Q: How can a small helical binder cover a surface where exposed leucines, phenylalanines and prolines lie among charged side chains? The target is the sn-1-specific diacylglycerol lipase ABHD11 from Entelegynae, and the binder has 92 residues.

Target: MELKYDIHLPPGDREENLPPVILLHGMLDSRKTWKYIAPQIAKCTGRKVYTVDARNHGESPWSDEFTFDILADDLDNFLNYHNIPRAALVGHSMGGRTSLTLALKKPEKVEKLVVEDMHLRDFRPTQRGPIMNLIKLLQESVEHIPPDVDELTAKRFLVDFMEPMLSSNNRANVAAKNFDASMIPLKKENGRYSWQANLNALEQFLTTDRIRQDIRGVYLGDSLFIYGTKSFFKIDKDPRILECFPRATKLGFEGASHLVHFEHPKRFVKDVSDFINGYHNIKSKY

Starting binder: MESKKEKKKRYRKLQVKFMKVLMLEYLKLNEQYFKEQMEIRKKKIRENGGKMTPEEWEEIEEDLEFLQEQYEEFAELMKQEEEKLKKFVKKL

The predicted pose of the binder on its target:
């Protein structure tokens, strides 16, 4: 499956032999989540940065076949197609599970691993239910968008619609225009609006055994597990992380939710870039 | 003279209003979901508590603490959004 992507080049001369960085988004999102972060990571690391749409998301193809192992195979195929023998991976949520799965299956292809706010455990109803309710909201929402409204205006409506769901830090970022309406994965075709996500396939994934994953193996490379201290996923309490990733560093963002890169974009860029560059003095809050 | 712009602005206000009504339904759905999930777990403790492993106890206690926090947060958000909607409708 050919995945849609963007390339972000560092300013000036880049180090041609450095592995690229691959940024992977979460469920219901797209590569556009990295719009403002990807150029900064490219600048800070001196590396080529790819932002990639997973299957059933953004501008990538749709398929009824959807599991974390399949998502990892897609990533492996992406690396092969682009002649990338090794990469630094940065994955948010679903993208984090994708990235860590590839690191366990083919560790030689993963130079560095960053996982943003994702655990290794099976998903509990406390984690799946809110996402399923959000999917139902998204399915109904497109029916309320006026048919004579252009795509950018419709996306601006949705920014206001999403405000109650945002943390206080994300609301401040929207007010400061650090969140752009173009980052909303909504598309208008033939006068009809739809989400750039296969909502039916994602709902079936969340409600069936396809979401279960038998995670096994050990990745001996360096890994960084970033998490929000107020996140649903409770990354700091997952014993499986150090079992599978013995060189992992856990880094809590105090007061942050599941969307750490939105809530603390400057710190996220700095801490991720320092880790990728091999700097060992990453701050954490206790 | 700019009645076309004024019609577009009025349509936007109406659509934002309808989406806020849909948002309140979302908040109510989640509030009810969290309440139901708490009752399921409280029932499990009442009926099976003596048969639970230490890991099962830790998970259910974590879930109950999280669910209570979410229930309270969504109930408060719902109150705030209901107040915003009443003020918005009053201006129409």

A: It has to bury the greasy parts without stranding charges. All structures and binding effects here are computed predictions, not experimental results. Each step alters the template, meaning the best design so far.

Q: What does R12N+M19I+L67R do?

A: Predicted binding is sharply reduced. Binder Met19 lies against target Phe161 and binder Leu67 against target Thr126, while Arg12 has no steady partner. The variant has no reliable pose, so a branched side chain at 19 or a buried charge at 67 can only be suspected.

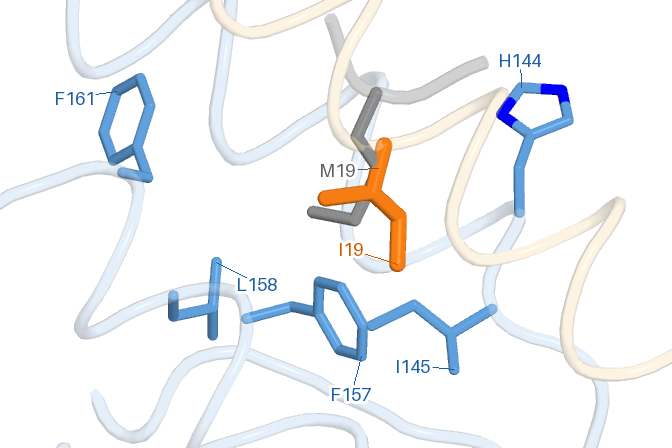
M19I near target Phe157 and Phe161, with the old side chain gray, the new one orange and target residues blue. The close-ups each come from a single predicted structure, whose polar contacts are dashed; a bond that most other predictions lack is treated as absent in the text.

Q: And Y11M+E81Q?

A: The pair is predicted to be neutral, so the template stays. Neither side chain at binder position 11 steadily touches the target, and Gln81 rests on target Pro164 as Glu81 does, a contact that needs no charge.

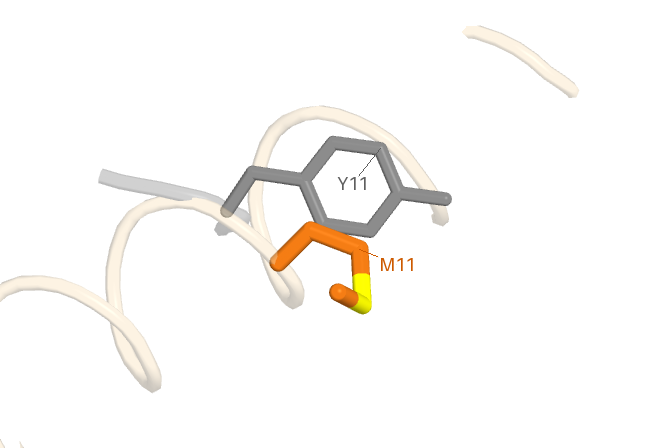
Y11M, with the old binder laid onto the new pose and no target residue close enough to draw.

Q: What about N30D+D63N?

A: It is predicted to be strongly deleterious, and no dependable pose emerges. In the template, binder Asn30 hydrogen-bonds to target Asn133, and binder Asp63 forms a salt bridge with target Arg124. The swaps preserve shape but remove a hydrogen-bond donor at 30 and a charge at 63; either could matter.

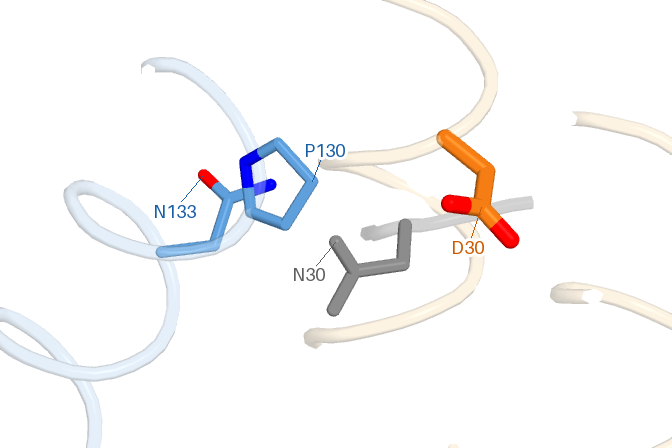
N30D beside target Pro130 and Asn133, with the variant laid onto the earlier pose.

Q: How does M19A+E81Q fare?

A: Predicted binding is essentially unchanged, and the template stands. Binder Ala19 still reaches target Phe161, and Gln81 keeps target Pro164. Some neighboring packing is lost, but methionine's length appears dispensable at 19.

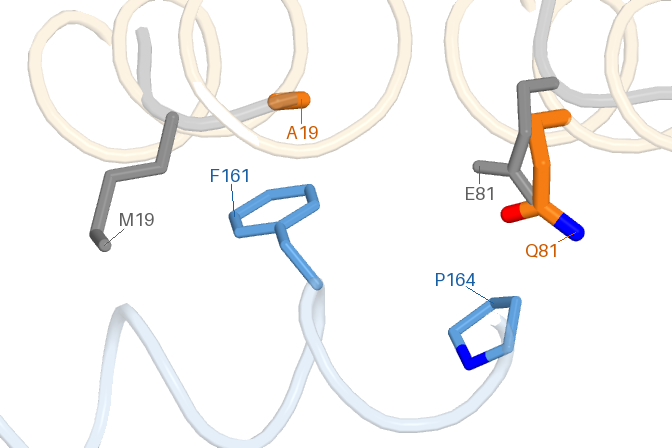
M19A and E81Q with target Phe161 and Pro164, the old binder laid onto the new pose.

Q: Next, Y26R+F34L+Q70A?

A: Predicted binding is greatly reduced, with no credible pose. Binder Tyr26 normally covers target Asn133, Leu134, Leu137 and Met165, and binder Phe34 sits on target Pro130; Gln70 has no steady contact. Arginine plausibly suits that largely nonpolar patch poorly, though the changes are not separated.

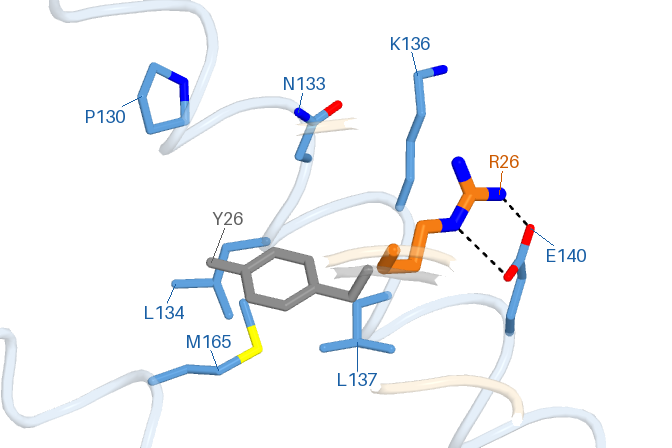
Y26R among target Asn133, Leu134, Leu137 and Met165.

Q: What comes of Q37R+F66H?

A: This is predicted to be neutral and is not kept. Binder Arg37 settles on target Pro125, which Gln37 only grazes. Binder His66 gives up phenylalanine's contact with target Phe232 but hydrogen-bonds to target Thr126. The pose shifts, and gains may offset losses.

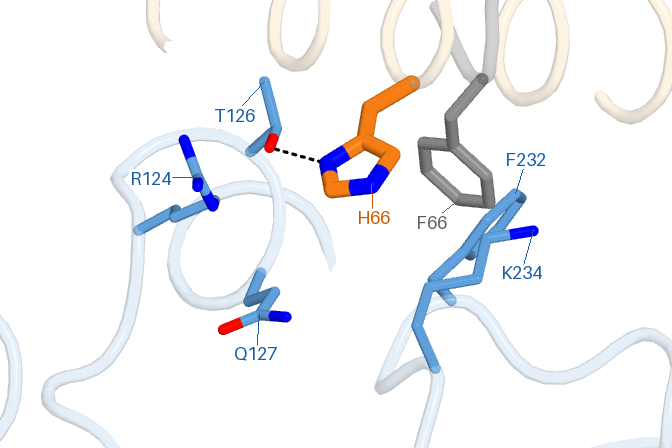
F66H near target Thr126 and Phe232.

Q: And M19F+N30Y?

A: A large reduction in binding is predicted. Binder Phe19 adds target Phe157 to the existing Phe161 contact, but binder Tyr30 loses asparagine's hydrogen bond to target Asn133 and hardly meets the surface. Position 30 may need a small amide, although crowding at 19 is also possible.

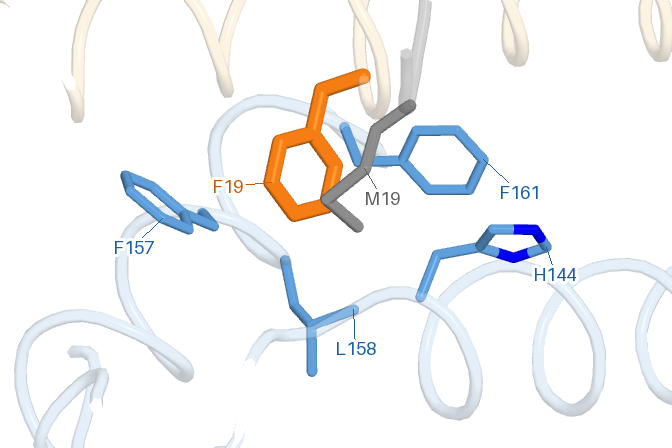
M19F near target His144, Phe157, Leu158 and Phe161.

Q: What does M23Q+F66Y do?

A: It is predicted to be deleterious. Binder Met23 nestles against target Phe161, Pro164 and Met165; glutamine loses Met165 while hydrogen-bonding to the backbone of target Asp160. Binder Tyr66 keeps target Phe232 but loses Thr126. The new bond may not repay putting an amide in a greasy spot.

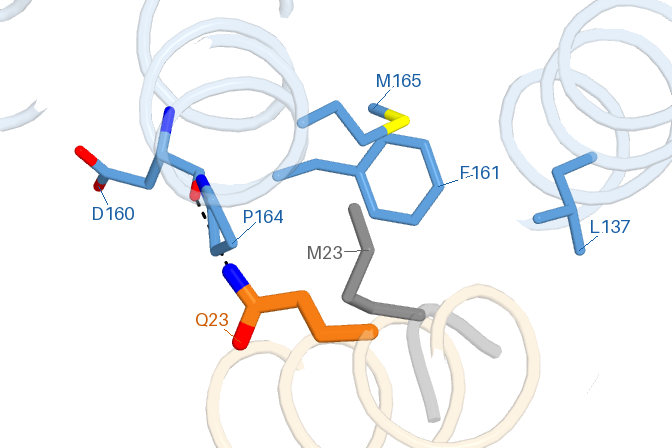
M23Q near target Asp160, Phe161, Pro164 and Met165.

Q: How about Q15H+M19L+K84R?

A: Predicted binding is improved, and this becomes the template. Binder position 15 moves from target Phe157 to His144, Ile145 and Pro146. Binder Leu19 keeps target Phe161 and adds Ser141 and His144. Binder Arg84 loses lysine's salt bridge to target Glu163, while the unchanged binder Arg12 now pairs with target Asp148 and lies along Pro146 and Val149. Better seating of the first helix against this loop is a likely reason, but no single change can take the credit.

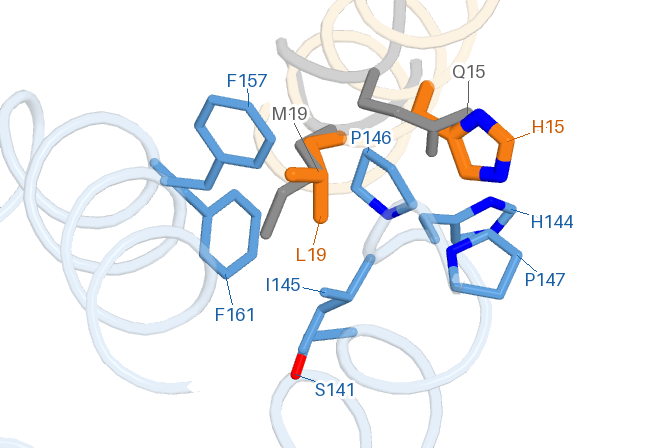
Q15H and M19L near target Ser141, His144, Ile145, Pro146 and Phe161.

Q: What does Y11M+E81Q do on this template?

A: Here it is predicted to be deleterious. Binder Tyr11 now rests on target Pro147; methionine goes to Val149 instead, and binder Arg12 loses its hold on the loop, salt bridge included. Binder Gln81 gains a hydrogen bond to the backbone of target Phe161, apparently too little compensation. A once harmless pair can become costly when a position joins the interface.

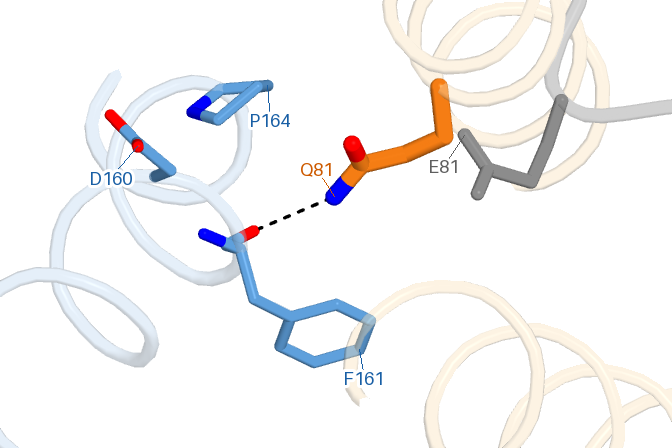
E81Q near target Asp160, Phe161 and Pro164.

Q: And H15Y+Y26F+L29K?

A: Predicted binding is about unchanged, so none is carried forward from this step. Binder Tyr15 keeps histidine's partners, adding target Phe157 and a hydrogen bond to the backbone of target Ser141. Binder Phe26 covers the same patch as tyrosine, suggesting the hydroxyl is optional. Binder Lys29 touches target Asn133 as leucine does.

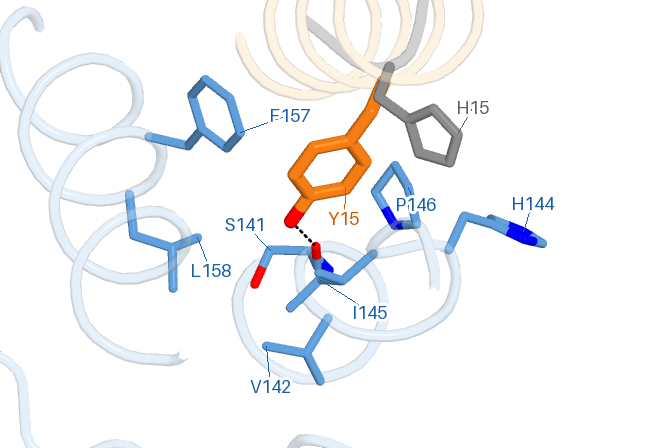
H15Y near target Ser141, His144, Ile145, Pro146 and Phe157.

Q: What about L29K+F66V?

A: This is predicted to be beneficial and becomes the new template. Binder Val66 retains the contacts with target Phe232 and Lys234, and binder Lys29 stays on target Asn133, despite the like charge of target Lys136 nearby. Salt bridges appear from binder Lys20 to target Asp160 and from binder Glu69 to target Lys234, and binder His15 hydrogen-bonds to the backbone of target His144. The smaller valine may let the helices settle, but its effect is not isolated.

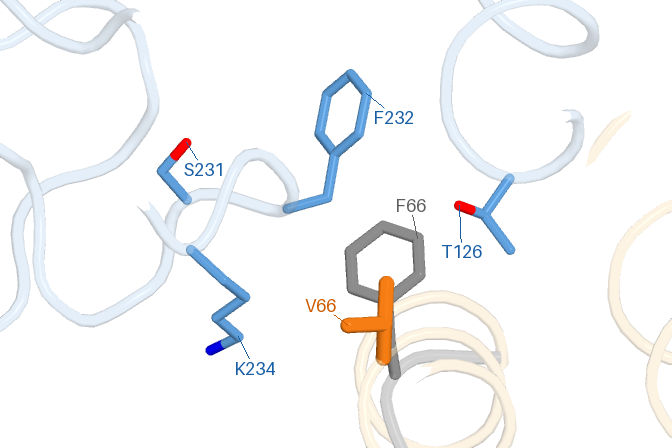
F66V near target Thr126, Phe232 and Lys234.

Q: How does L27F+Q80H fare?

A: Predicted binding is reduced. Binder Phe27 reaches target Met165, whereas leucine only brushes Pro164. Binder His80, however, loses glutamine's hydrogen bond to target Arg171, which may outweigh the added packing.

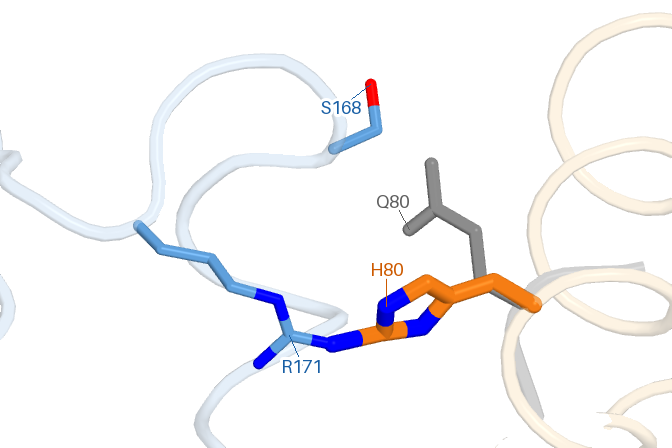
Q80H near target Ser168 and Arg171.

Q: And R12E+D63R+E76A?

A: The set is predicted to be severely deleterious, leaving no trustworthy pose. Binder Arg12 pairs with target Asp148, and binder Asp63 with target Arg124, so both reversals would turn attraction into repulsion. They are likelier causes than the loss of binder Glu76, which has no steady partner.

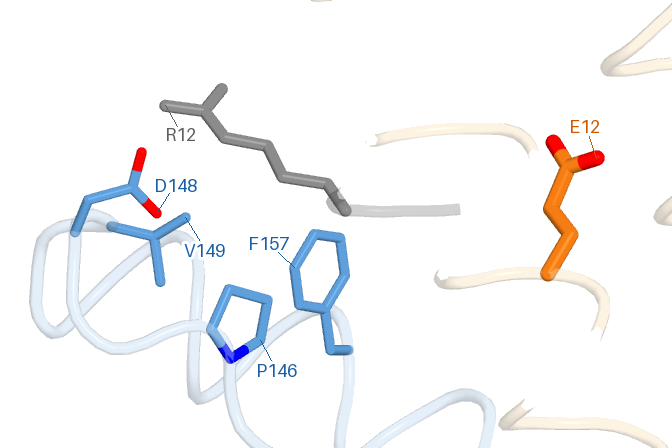
R12E near target Pro146, Asp148 and Val149, with the variant laid onto the earlier pose.

Q: What does F18H+L19I do?

A: It is predicted to be deleterious. Binder His18 meets target His144 as phenylalanine does, while binder Ile19 trades target Ser141 for Phe157. Binder Lys20 and Arg84 both lose their bonds to target Asp160. Branching close to the backbone at 19 may unsettle the helix, though the more polar ring at 18 could contribute.

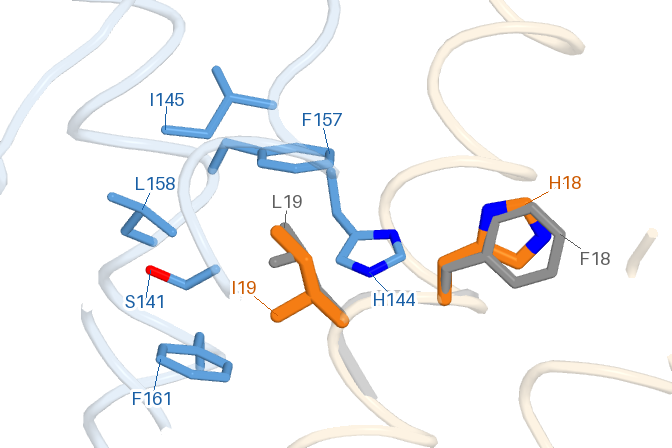
L19I and F18H near target Ser141, His144, Phe157 and Phe161.

Q: What about K8E+E73N+E81P?

A: Predicted binding is heavily reduced. Binder Lys8 skims target Asp148, whereas glutamate makes no steady contact. Binder position 73 moves its hydrogen bond from target Ser168 to Asn169, and binder Pro81 loses glutamate's contact with target Pro164. The pose shifts and binder Arg12 leaves its loop. Proline may distort the second helix, and the acid at 8 may repel Asp148.

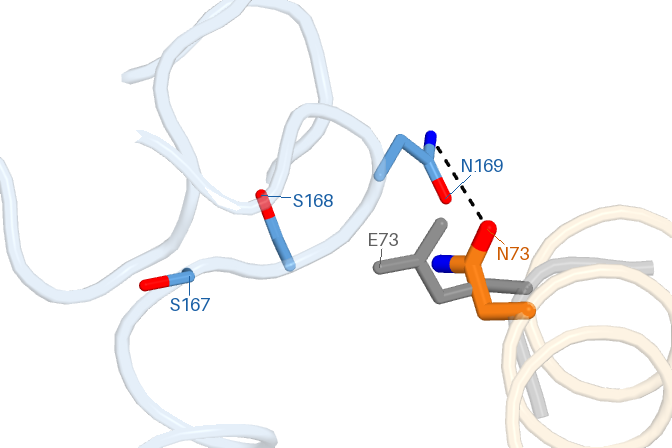
E73N near target Ser167, Ser168 and Asn169.

Q: Which design is best overall?

A: The one carrying Q15H+M19L+L29K+F66V+K84R. Its predicted binding is greatly improved over the start, and its interface is modelled with confidence.

Final binder: MESKKEKKKRYRKLHVKFLKVLMLEYLKKNEQYFKEQMEIRKKKIRENGGKMTPEEWEEIEEDLEVLQEQYEEFAELMKQEEERLKKFVKKL

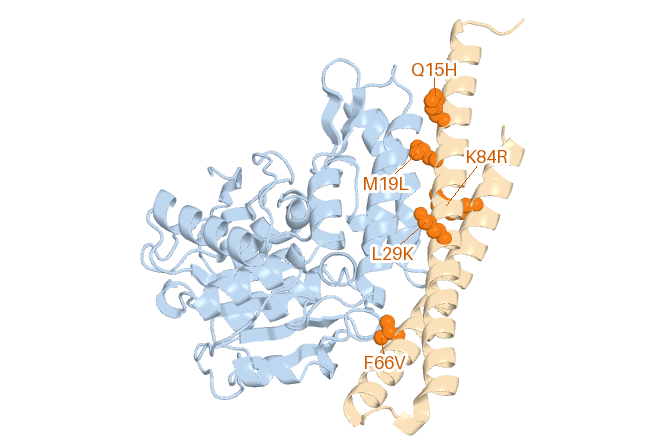
The whole final complex, target pale blue and binder pale orange, with side chains that differ from the start as orange spheres.

Q: So what does this target want from a binder?

A: Bearing in mind that the changes come in groups, the predictions favor a nonpolar core along the first helix: binder Leu19, Leu22, Met23 and an aromatic ring at 26, covering target Leu134, Leu137, Phe161 and Met165. Beside it they favor binder Asn30 bonded to target Asn133, rings at 33 and 34 over target Pro130, histidine or tyrosine at 15, and Tyr11 on the target loop at Pro147. On the second helix, a compact valine at 66 suffices against target Phe232.

Around the rim they favor complementary partners: binder Arg12 for target Asp148, binder Lys20 and Arg84 for target Asp160, binder Asp63 for target Arg124, binder Glu69 for target Lys234, and binder Gln80 for target Arg171. They weigh against reversing those charges, putting polar or charged side chains at 23 or 26, replacing Asn30, using isoleucine or phenylalanine at 19, and placing proline within a helix.